The starting design was a 126-residue nanobody modeled against the KEOPS complex Pcc1-like subunit of a Candidatus Bathyarchaeota archaeon.

Target: MSTKELRKITVEIPFKNEDTALIIYKSILPEITNKKSRRNQVKAKIKNNKIILAFYSRKTTMIRALCNSYIRWILSIVKVLEVLSQ

Starting design: QVQLVESGGGLVQAGGSLRLSCAVSGRTSIIVIVGWFRQAPGKEREFVAGINLNIGRTYVADSAKGRFTISRDNAKNSVYLQMDSLKPEDTALYYCAASPTVTSRGLVDEDDFAYWGQGTQVTVSS

Predicted structure:
Amino acid sequence: MSTKELRKITVEIPFKNEDTALIIYKSILPEITNKKSRRNQVKAKIKNNKIILAFYSRKTTMIRALCNSYIRWILSIVKVLEVLSQ
Amino acid sequence: QVQLVESGGGLVQAGGSLRLSCAVSGRTSIIVIVGWFRQAPGKEREFVAGINLNIGRTYVADSAKGRFTISRDNAKNSVYLQMDSLKPEDTALYYCAASPTVTSRGLVDEDDFAYWGQGTQVTVSS
Repeated sequence: MSTKELRKITVEIPFKNEDTALIIYKSILPEITNKKSRRNQVKAKIKNNKIILAFYSRKTTMIRALCNSYIRWILSIVKVLEVLSQ
Repeated sequence: QVQLVESGGGLVQAGGSLRLSCAVSGRTSIIVIVGWFRQAPGKEREFVAGINLNIGRTYVADSAKGRFTISRDNAKNSVYLQMDSLKPEDTALYYCAASPTVTSRGLVDEDDFAYWGQGTQVTVSS
């Protein structure tokens, strides 16, 4: 099934600089690559100091759940990086 | 920025072999997938083969299965397309392309390939 037939939400997350964005991006790559959901699609790319996430599903409730999970996860990584820089 | 340079194209007789190389340079750390596309005169560009650089998984189009193999050399930041049992139908301009996009469905769409080489010509004579 092509992504043209699914509902889509795109989220752009800016970071302090390109290095921070790259660290976060590399941290989330394995989970996306290993994918746990067969019915939904997650795409992630890095552009400059931003991570761009796209969520595809037939159901908006699934898109909301996916988006919330990734945002919470990214925030957790950011908090760990803040602690390690102190 | 990411730069891609293809090499290894040329003229070969049907049944022969060629190995295409794609040297990837610049911000290579953002690249997840490298793929090969081809475009014959008067035809639309089509996917040939691709490789996910993180997990090593390869993808080969049906028209090339059993004949073409994609591989990588991380030390040289290079990706290779070994083309065996070449046919006149394989004549095309071959492009290397790279994507900074990861997807939970394996291979990304052509539109997700952000970086493109200039192409190398492969001509297969009868």

Residues are numbered sequentially along each chain, not by an antibody scheme. All structures and binding effects here were computed, and none was tested experimentally.

The binder's CDR3 lay along a target strand, with V102 and S104 hydrogen-bonding backbone to backbone with target A44 and V42. Binder D109 and D112 formed salt bridges with target K43. CDR1 and CDR2 mainly met the neighboring helix, where binder V32 rested on target Y25 and L29, and binder I55 on target T33. Every mutation below was made in the binder, starting from the best sequence so far, the working design.

After S104→E and R105→S, the binder was predicted to bind far more loosely. S104 had held the backbone of target V42, and R105 had touched target M1 and Q41. The design could not be placed reliably, so its new contacts were unknown, and neither mutation could be singled out.

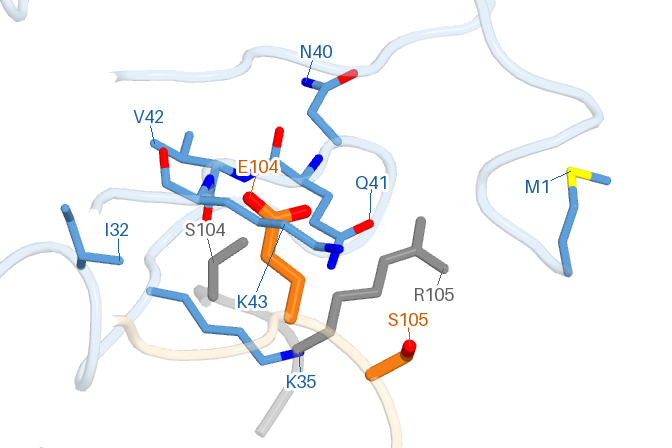
S104→E and R105→S overlaid on the earlier pose near target K35, Q41 and V42, with old side chains gray, new ones orange and target residues blue. Throughout, dashed lines are the polar contacts of just the one model drawn; the discussion ignores those that don't recur across predictions.

The N52→L and D112→G variant was predicted to lose much of its affinity. N52 had only grazed target T33, whereas D112 had paired with target K43. No dependable pose emerged. Losing that charge pair was a plausible cause, though the leucine may have contributed.

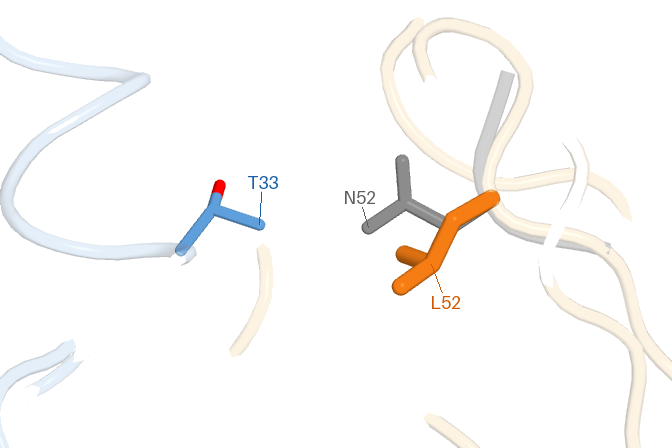
N52→L overlaid on the earlier pose beside target T33.

Bearing N54→H, the binder held the target with about the same predicted strength. The histidine ring settled against target L29, which asparagine had merely brushed, but binder S29 lost its backbone hydrogen bond to target K26. The two effects may have canceled, and the mutation was not kept.

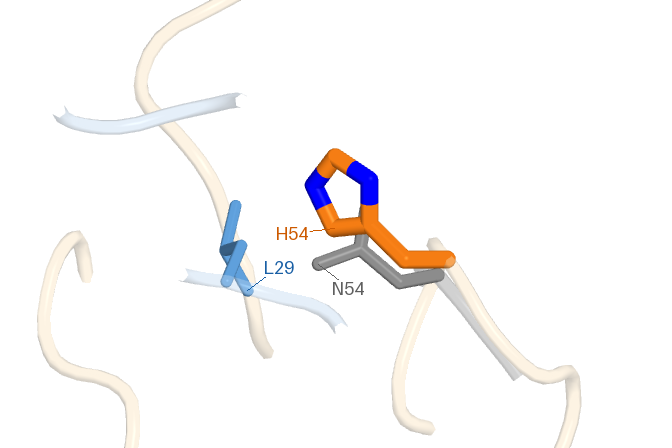
N54→H beside target L29.

With V102→Y included, the binder was expected to fall far short of the working design. Valine had nestled among target L29, I32, T33 and A44, between helix and strand. The tyrosine design found no reliable placement, suggesting that this largely nonpolar space could not take a big ring with a polar tip.

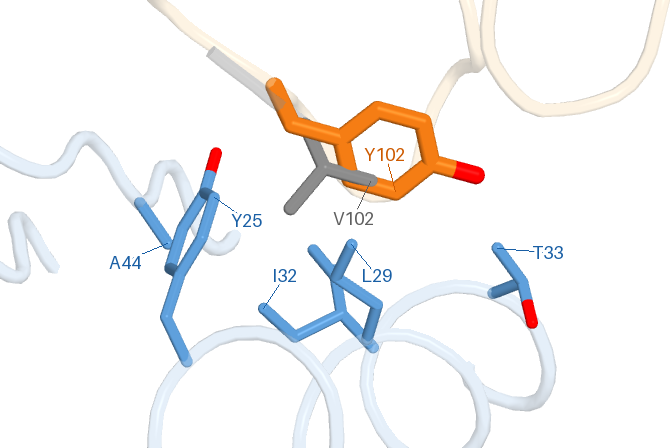
V102→Y among target Y25, L29, I32, T33 and A44.

A114→D, when placed in the working design, shifted predicted binding favorably. Alanine had made no lasting contact, while aspartate formed a salt bridge with target K45. Binder P100 also closed against K45, and D112 against target K43. The new charge pair apparently outweighed the loss of binder R27's salt bridge to target E18 and V32's contact with target L29. This became the working design.

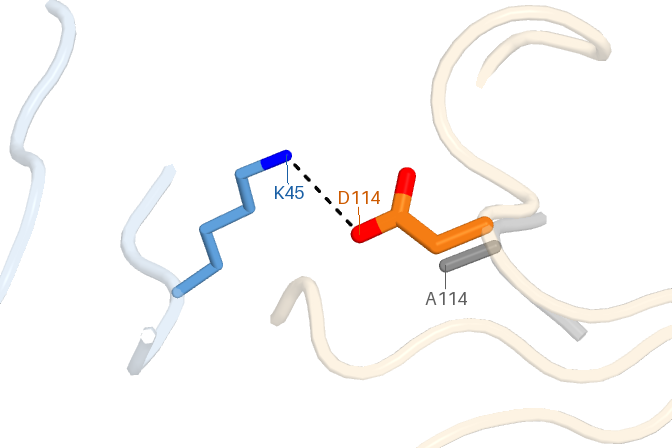
A114→D beside target K45.

After S29→G and D112→Y, the binder was expected to bind much more weakly, and its pose was uncertain. S29 had made a backbone hydrogen bond to target K26, and D112 a salt bridge to target K43. Tyrosine removed the negative charge and glycine may have loosened CDR1, but the effects could not be separated.

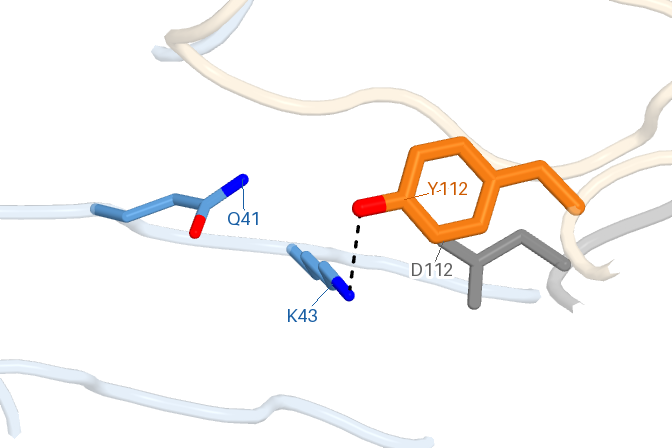
D112→Y near target Q41 and K43.

The T101→V and T103→D variant gained predicted affinity. Threonine 101 had leaned on target K43, whereas valine, similar in shape but nonpolar, leaned on target K45. Aspartate 103 preserved the hydrogen bond to target Q41 and lay against Q41 and K43, where a negative charge should be welcome. Binder V32 also regained target L29. Both mutations entered the working design, with the credit undivided.

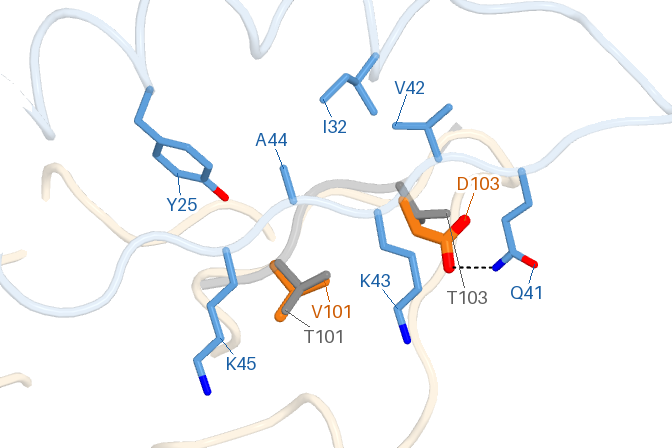
T101→V and T103→D along target Q41, K43 and K45.

Bearing I30→S and V102→I, the binder was predicted to bind less strongly. I30 had rested on target I46, while the small, polar serine only skimmed target L22, Y25 and I46. Isoleucine 102 kept the backbone bond to target A44 and traded target T33 for Y25. Lost hydrophobic contact at position 30 seemed the likelier cause, though it was not tested alone.

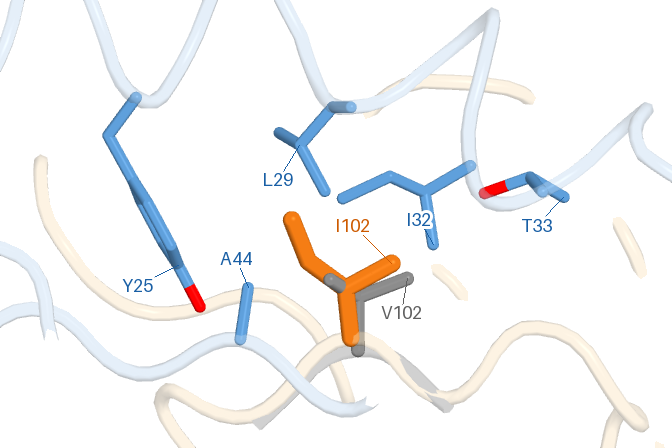
V102→I among target Y25, L29, I32, T33 and A44.

With D112→P included, the binder was expected to trail the working design by a wide margin. The model gave no trustworthy pose. Proline could not replace the salt bridge to target K43, and its rigid ring may also have distorted CDR3.

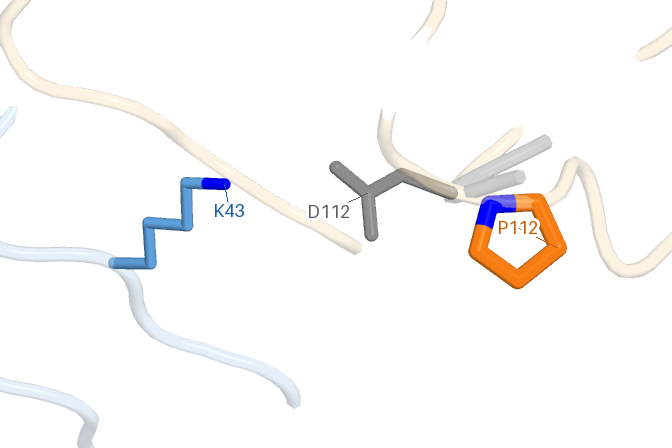
D112→P beside target K43.

V101→I and V102→A, when placed in the working design, shifted predicted binding sharply for the worse. Isoleucine 101 touched target K43 as well as K45. Alanine 102 retained the backbone bond to target A44 and contact with target I32, but no longer reached L29 or T33. An underfilled hydrophobic space would explain the result, although the extra bulk at 101 could have mattered too.

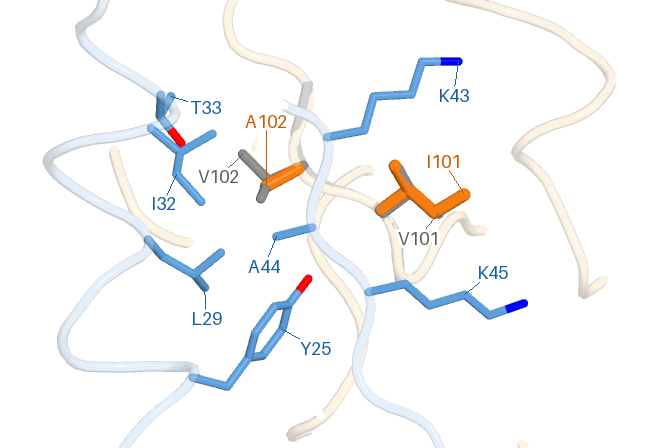
V101→I and V102→A amid target L29, I32, K43, A44 and K45.

After V101→Y, the binder was predicted to bind far more loosely. The ring spread over target K43, A44 and K45, where valine had met only K45. The contacts did not explain the drop, but they showed that touching more of the target need not improve a design.

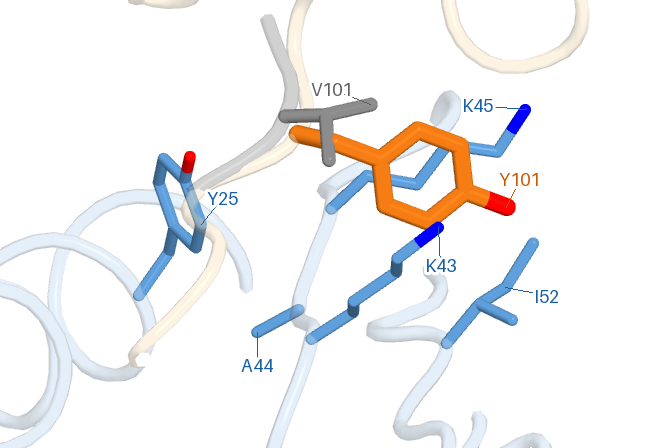
V101→Y beside target K43, A44 and K45.

The P100→R and R105→G variant suffered a large predicted loss of affinity and had no well-defined pose. P100 had bonded through its backbone to target Y25 and rested on target K45, while R105 had lain against target Q41. Arginine near a lysine could be repelled, and both mutations could make CDR3 floppier.

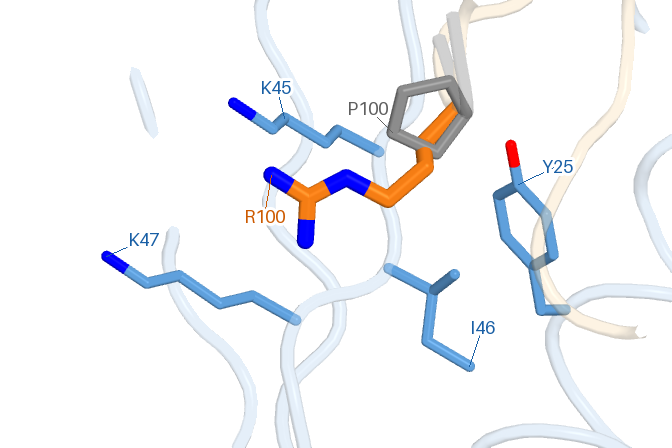
P100→R near target Y25, K45, I46 and K47.

Bearing S104→R, the binder was modeled as binding much less strongly. Serine had tucked against target K35 and V42, hydrogen-bonding to the V42 backbone. The design could not be positioned with any certainty, and the long arginine was probably a poor fit for so close a spot.

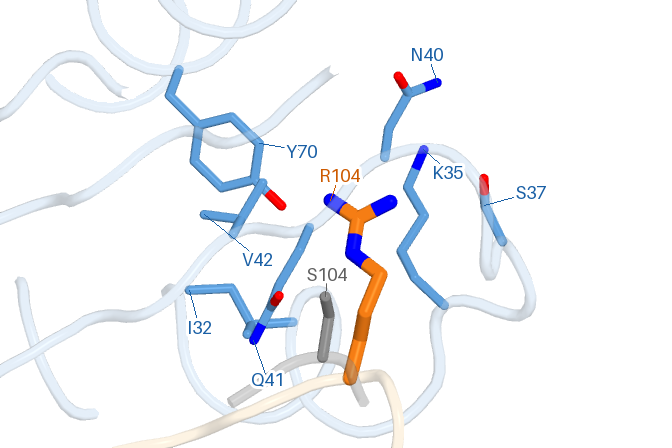
S104→R near target I32, K35, N40 and V42.

With V32→L and V101→W included, the binder was predicted to fall well below the working design. Leucine added target Y25 to the existing L29 contact, and tryptophan stretched across target K43, A44, K45 and I52. Meanwhile binder I55 lost target T33. Together with the tyrosine result, this suggested that bulk at 101 disturbed the fit, though leucine's share was unknown.

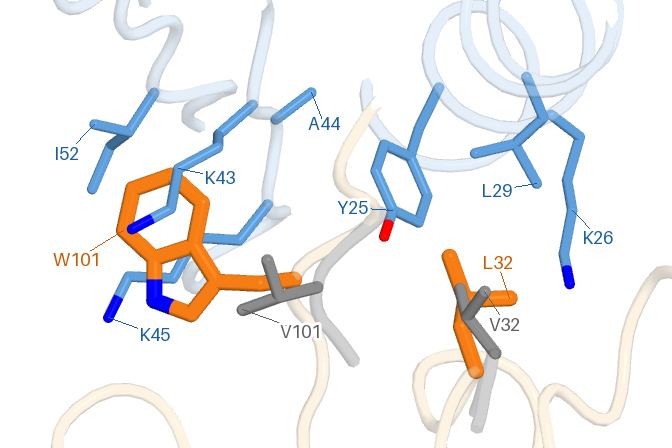
V32→L and V101→W near target Y25, L29, K43, K45 and I52.

S104→I, when placed in the working design, shifted predicted binding strongly downward and left the pose unresolved. Isoleucine offered no hydroxyl for the backbone of target V42. Since acidic, basic and hydrophobic replacements had all appeared in much poorer designs, serine's small size and hydrogen bonding seemed to matter more than charge.

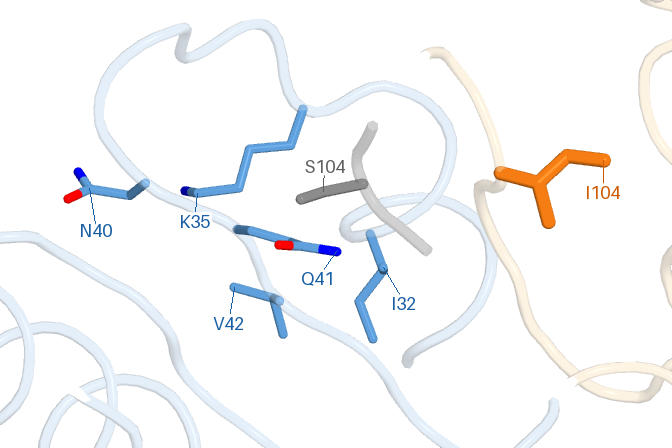
S104→I overlaid on the earlier pose near target I32, K35 and V42.

After S29→A and D111→S, the binder was predicted to bind more tightly. Alanine kept the backbone hydrogen bond to target K26 and added a nonpolar contact with target L22, although binder V102 lost touch with target T33. Position 111 had no stable contact before or after. The L22 contact was the visible gain, but an indirect effect of S111 remained possible. Both mutations were carried forward.

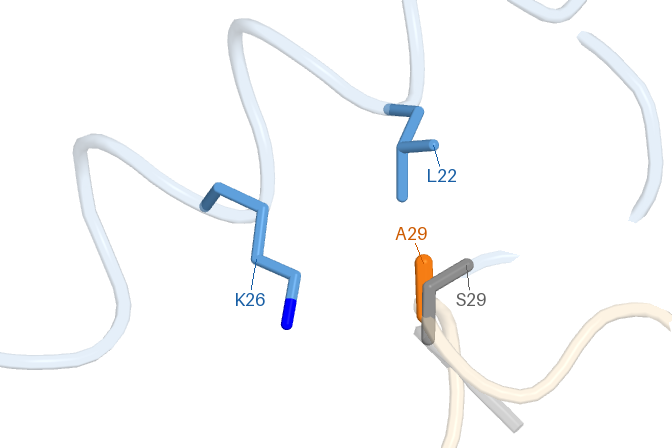
S29→A beside target L22 and K26.

That design was the best overall. It combined S29→A, T101→V, T103→D, D111→S and A114→D, and was predicted to bind far better than the start. Its interface was modeled with confidence and again included the salt bridge from binder R27 to target E18.

Final design: QVQLVESGGGLVQAGGSLRLSCAVSGRTAIIVIVGWFRQAPGKEREFVAGINLNIGRTYVADSAKGRFTISRDNAKNSVYLQMDSLKPEDTALYYCAASPVVDSRGLVDESDFDYWGQGTQVTVSS

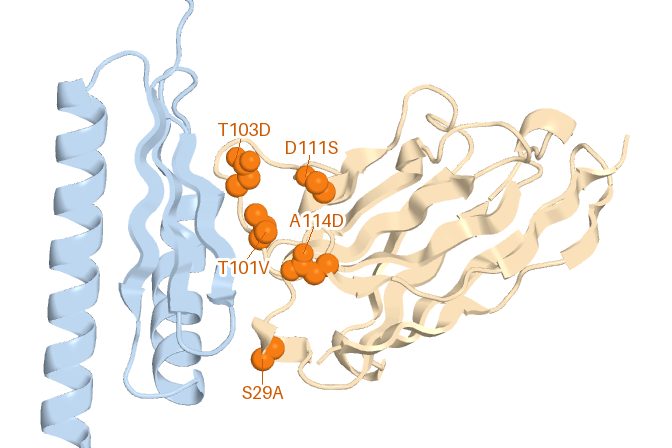
The final complex, with the target pale blue, the binder pale orange and side chains that differ from the start as orange spheres.

For this target, the predictions favored a CDR3 that paired with the strand backbone at V42 and A44 through compact residues. Binder position 102 suited a medium aliphatic side chain such as valine, facing target Y25, L29, I32 and A44. Position 104 suited a small hydrogen-bonding serine, and 101 a modest valine next to P100. Target K43 and K45 called for acidic partners, supplied by binder D109, D112 and D114, with D103 close by at target Q41. In CDR1, the preferred design offered nonpolar A29, I30 and V32 to target L22, I46 and L29, respectively.

The predictions argued against aromatic rings at binder positions 101 and 102, larger side chains at 104 and replacing the aspartate at 112. On the weaker evidence of paired mutations, they also discouraged shrinking the hydrophobic residues at 30 and 102.